The target is a metallo-beta-lactamase domain-containing protein.

Target sequence: MRRDPTVLFDNGSHKCLCFDSLVTGDGVQSNQFLIIDHDEYLLLDPGGDLTYTPLSLELSRHIPLQDLTYIFASHQDPDIIAALDKWLLHTRAQVICSKLWARFLPHLTAGYLSISHNLSVFERIIPLPDRGQSFRLGQCTLMAVPAHFLHSVGNFQLYDSVSRILFSGDMGASLVDDAAPVENFEAHMPSMECFHRRYMACNKACRLWAGMVREMNVAMIVPQHGRPFASPPVIKAFLDWIETLECGIDLMTQEDYRLPA

Starting nanobody sequence, with both chains numbered sequentially: EVQLVESGGGLVQPGGSLRLSCAASGFGDFSRRNIGWVRRAPGKGEELVAYIRVRNGRTWYADSVKGRFTISADISKNTAYLQMNSLRVEDTAVYYCARAFLRTGDLMAYDYWGQGTLVTVSS

Every structure and effect described here comes from computer prediction rather than measurement.

## R32I and R103F

Would the R32I/R103F variant lose grip on the target? No, its predicted grip tightens greatly, and it becomes the parent sequence.

Binder R32 in CDR1 sits near target R124, and binder R103 in CDR3 near target R136. Now I32 rests against target E123, while F103 keeps the packing and backbone hydrogen bond with R136. Relief from charge repulsion may outweigh losing R103's salt bridge to target E40, though neither change is tested alone.

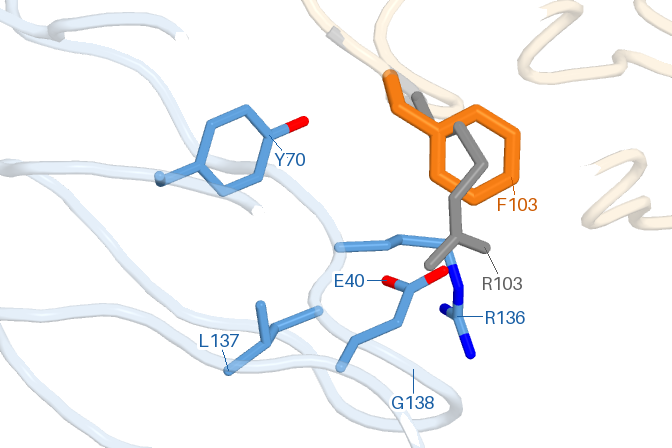
R103F, old side chain gray and new orange, with target E40, Y70 and R136 in blue. Here and below, any dashes link polar atoms that lie close in one sampled model; the text follows the consensus of the predictions, so the two can differ.

## F101R and G105D

Gain, loss or no change from F101R with G105D? A predicted gain, so both changes carry forward.

In CDR3, F101 lies against target P129 and Q133, whereas R101 touches target I126 and hydrogen-bonds to the backbone of F122 and I125. Arginine's long reach and hydrogen-bond donors plausibly suit these backbone carbonyls. Binder position 105 makes no steady contact before or after.

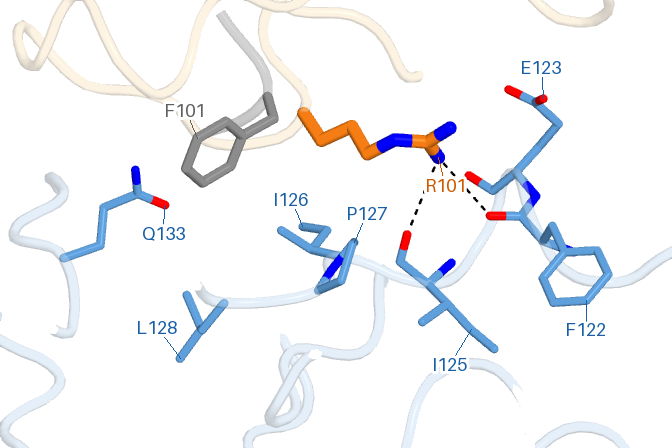
F101R beside target F122, I125 and I126.

## R55D and F103L

Is the R55D/F103L variant a better binder, a worse one, or equivalent? It is predicted to be far worse, and the parent sequence stays.

CDR2's R55 hydrogen-bonds to the backbone of target D67, L68 and R92. Aspartate cannot donate those bonds and only grazes R92. Binder L103 still holds target R136 but lacks F103's backbone bond to target Y70. Either loss could matter.

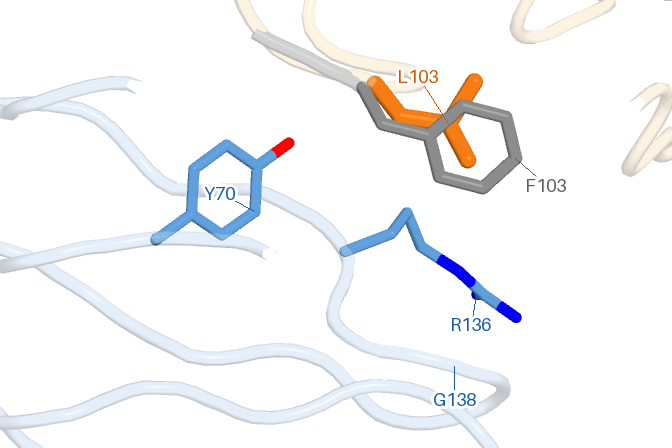
F103L with target Y70, R136 and G138.

## R53K and L102F

Does R53K with L102F help or hurt? It hurts predicted binding badly, so neither change is kept.

In the parent sequence, CDR2's R53 forms a salt bridge with target E40 and a hydrogen bond with Y70. CDR3's L102 nestles among target Y70, I96, I126, Q133 and F135. The variant cannot be placed reliably, so its contacts offer no explanation.

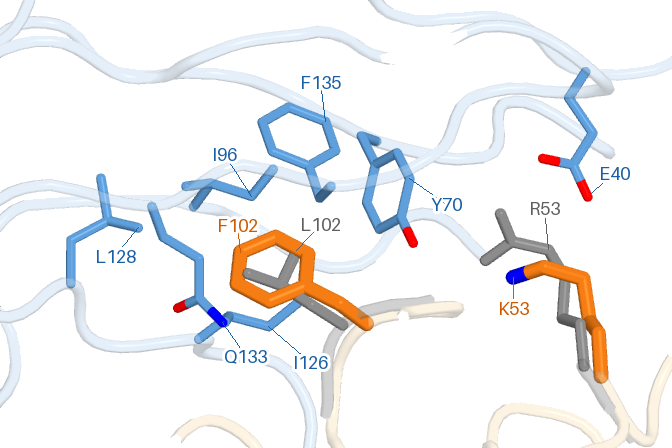
R53K and L102F with target E40, Y70, I126 and F135.

## S31Q and R53G

If the S31Q/R53G variant were made, would it lose grip? Yes, its modelled grip loosens sharply, and it is set aside.

In CDR1, Q31 reaches target E123, where serine has no steady partner. Glycine at binder position 53, however, has no side chain to hold target E40 and Y70, which probably costs more than the new contact returns.

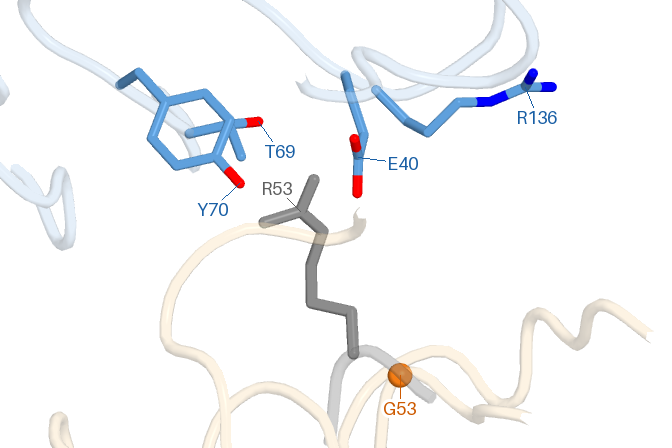
R53G near target E40, T69 and Y70.

## R33K and L102F

Should we expect gain, loss or no change from R33K with L102F? A large computed loss, leaving the parent sequence in place.

CDR1's K33 preserves arginine's salt bridge to target E123. Binder F102 keeps most of leucine's neighbours but trades target Y70 for L128. The ring may fit this largely hydrophobic patch poorly, though such modest shifts do not clearly explain the drop.

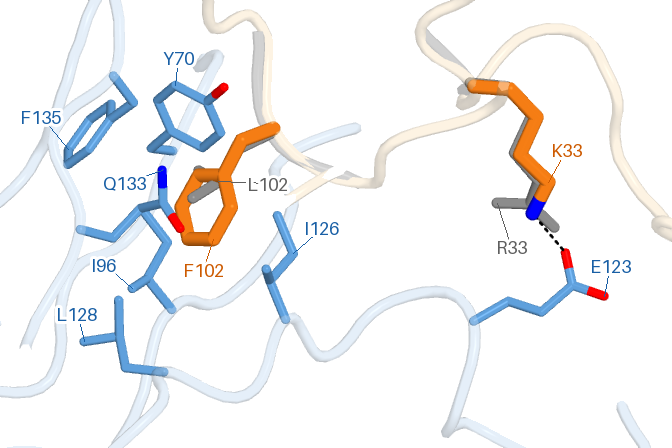
R33K and L102F with target Y70, E123 and L128.

## I32L and R33Q

How does I32L with R33Q rate: better, worse or equivalent? A better binder by prediction, and the new parent sequence.

Like isoleucine, binder L32 lies against target Q94 and E123. Binder Q33 replaces the salt bridge to E123 with a hydrogen bond, and the backbones of binder G28 and D29 now bond to that glutamate too. Together, the changes may let CDR1 settle more closely around it.

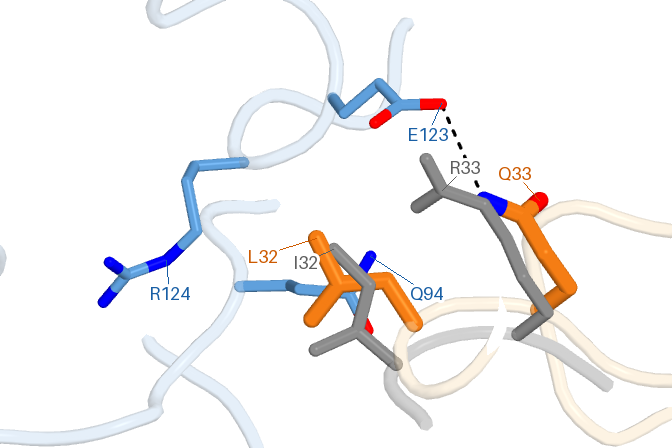
I32L and R33Q beside target Q94, E123 and R124.

## R101F and T104L

Do R101F and T104L help or hurt? They hurt the modelled binding severely and are dropped.

Binder R101 hydrogen-bonds to the target backbone at E123 and I125, and binder T104 does so at S134. Neither replacement side chain can make such bonds. That is a plausible cause, but the variant's position on the target is uncertain.

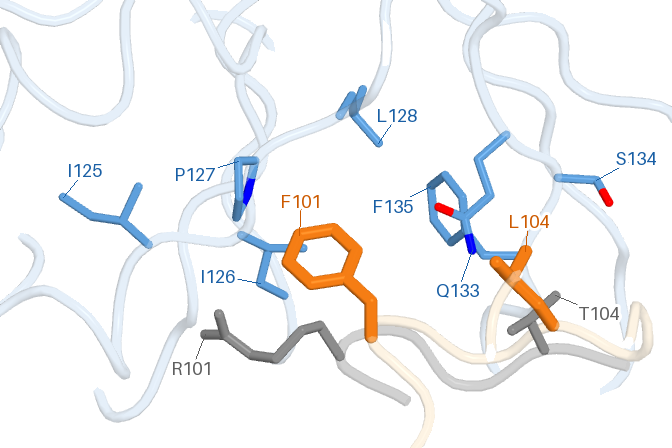
R101F and T104L laid onto the parent sequence's pose, with target I125, I126 and S134.

## R53Q and D106A

Would R53Q with D106A loosen the nanobody's grip? Yes, the predicted grip is much weaker, so the parent sequence stands.

Shorter, neutral Q53 only brushes target E40 and Y70. In CDR3, A106 gives up aspartate's salt bridge to target R131 and scarcely reaches S134. Losing charge pairing in both loops probably explains the result, with each one's share unknown.

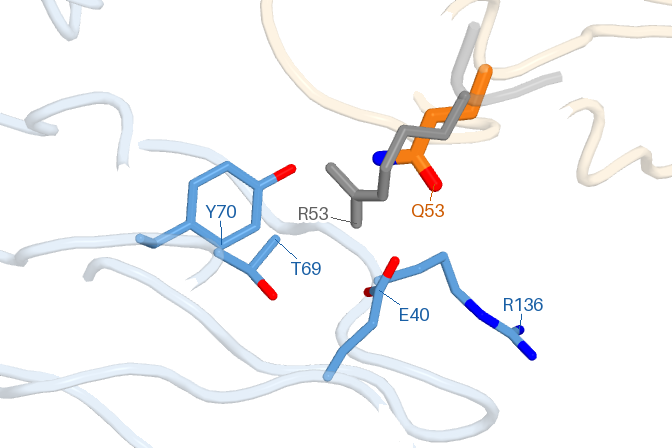
R53Q with target E40, Y70 and R136.

## R53W and R101E

Gain, loss or no change from R53W with R101E? A steep predicted loss, and neither change carries forward.

No dependable bound structure emerges, so we have only chemistry to reason from. Tryptophan cannot replace binder R53's salt bridge to target E40, and glutamate cannot donate binder R101's hydrogen bonds to the target backbone.

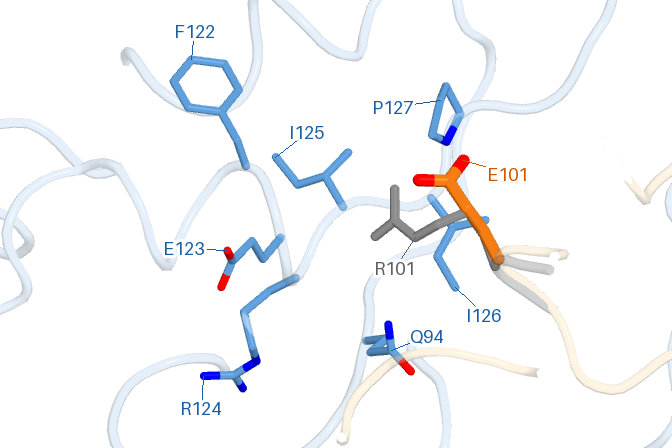
R101E with target E123, I125 and I126.

## R55Q and F103W

Does R55Q with F103W give a better, worse or equivalent binder? A far worse one in the prediction, so it is not kept.

Binder W103 retains phenylalanine's contacts with target Y70 and R136. Binder Q55 still touches target R92 but loses arginine's bonds to the target backbone. Those bonds may be the main cost, although binder R53 and W60 also lose contacts, so the larger ring could contribute.

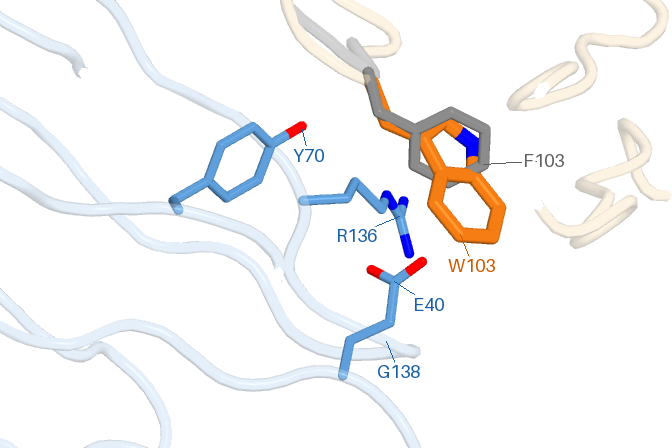
F103W beside target E40, Y70 and R136.

## R58E and F103A

Does pairing R58E with F103A help or hurt? It hurts computed binding greatly, and the parent sequence remains.

CDR2's R58 forms salt bridges with target D39 and E40, while E58 pairs with target R136 instead. Binder A103 keeps its R136 contacts but loses the backbone bond to target Y70. The new charge pair apparently cannot make up for the old ones and the missing ring.

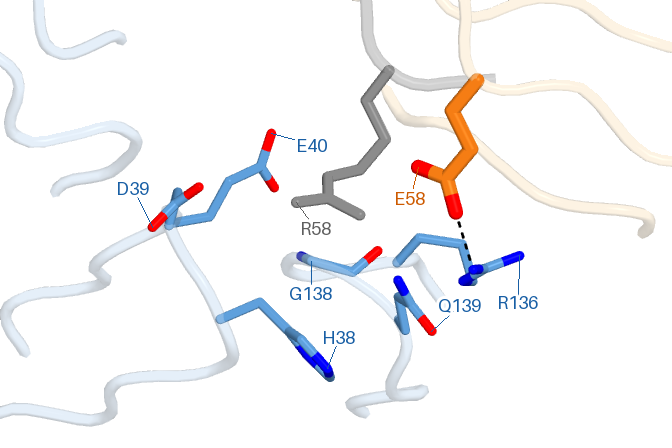
R58E with target D39, E40 and R136.

## L32V and R101S

If we made L32V with R101S, would the grip slip? Yes, it is expected to loosen, and both changes are dropped.

The smaller binder V32 hardly reaches target Q94 and E123. Binder S101 still touches target I126 but loses the hydrogen bonds to the backbone of E123 and I125. Both side chains may simply be too short.

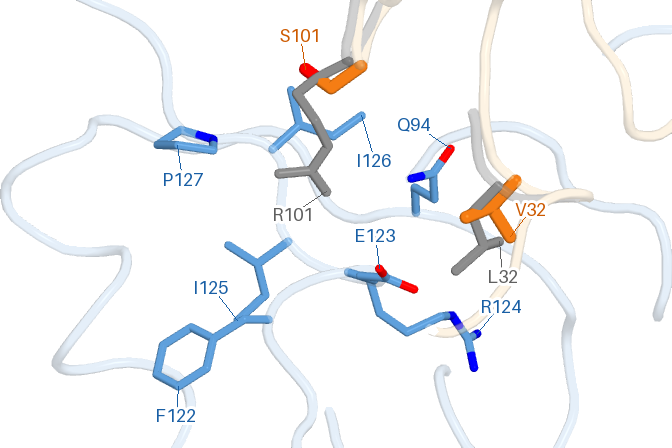
L32V and R101S near target Q94, E123, I125 and I126.

## G28N and R53W

Is G28N with R53W a gain, a loss or no change? A large modelled loss, so the parent sequence is retained.

In CDR1, N28 loses glycine's backbone bond to target E123, and neighbouring binder D29 loses its own. Binder W53 leans on target T69 and Y70 without arginine's salt bridge or hydrogen bonds. Aromatic packing seems a poor substitute for these polar contacts.

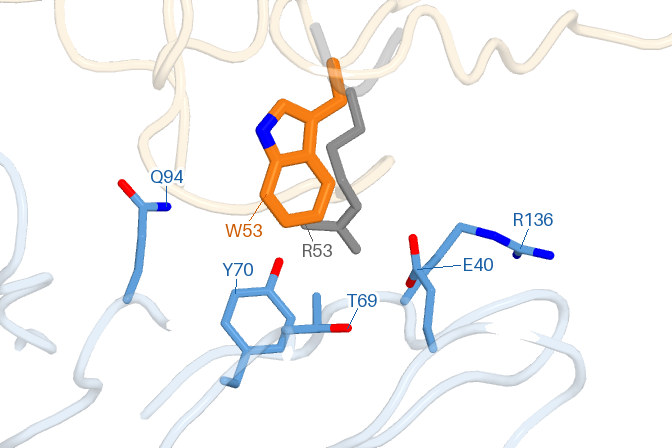
R53W beside target E40, T69 and Y70.

## What the predictions favor

The best design is the I32L/R33Q variant, predicted to bind far better than the start. It differs from the start by R32L, R33Q, F101R, R103F and G105D.

Final sequence: EVQLVESGGGLVQPGGSLRLSCAASGFGDFSLQNIGWVRRAPGKGEELVAYIRVRNGRTWYADSVKGRFTISADISKNTAYLQMNSLRVEDTAVYYCARARLFTDDLMAYDYWGQGTLVTVSS

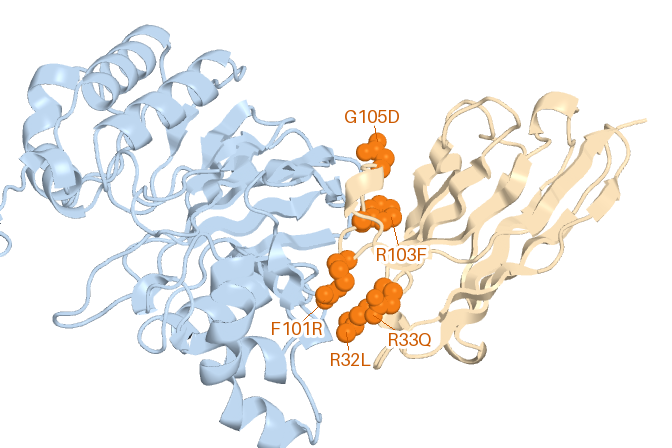
The whole final complex, target pale blue and binder pale orange, with side chains that differ from the start as orange spheres.

Because every variant pairs two changes, preferences at single positions are inferences. In CDR2, the predictions favor arginine at 53 and 58, facing the target's acidic D39 and E40 patch, and at 55, bonding to the target backbone. In CDR1, they favor leucine at 32 and glutamine at 33, gathered with G28 around target E123.

In CDR3, they favor arginine at 101 and threonine at 104 for bonds to the target backbone, leucine at 102 for the hydrophobic patch, phenylalanine at 103 against target R136, and aspartate at 106 opposite target R131.

They disfavor positive charge at binder positions 32 and 103, an aromatic ring at 102, and replacing the arginines at 53, 55, 58 or 101.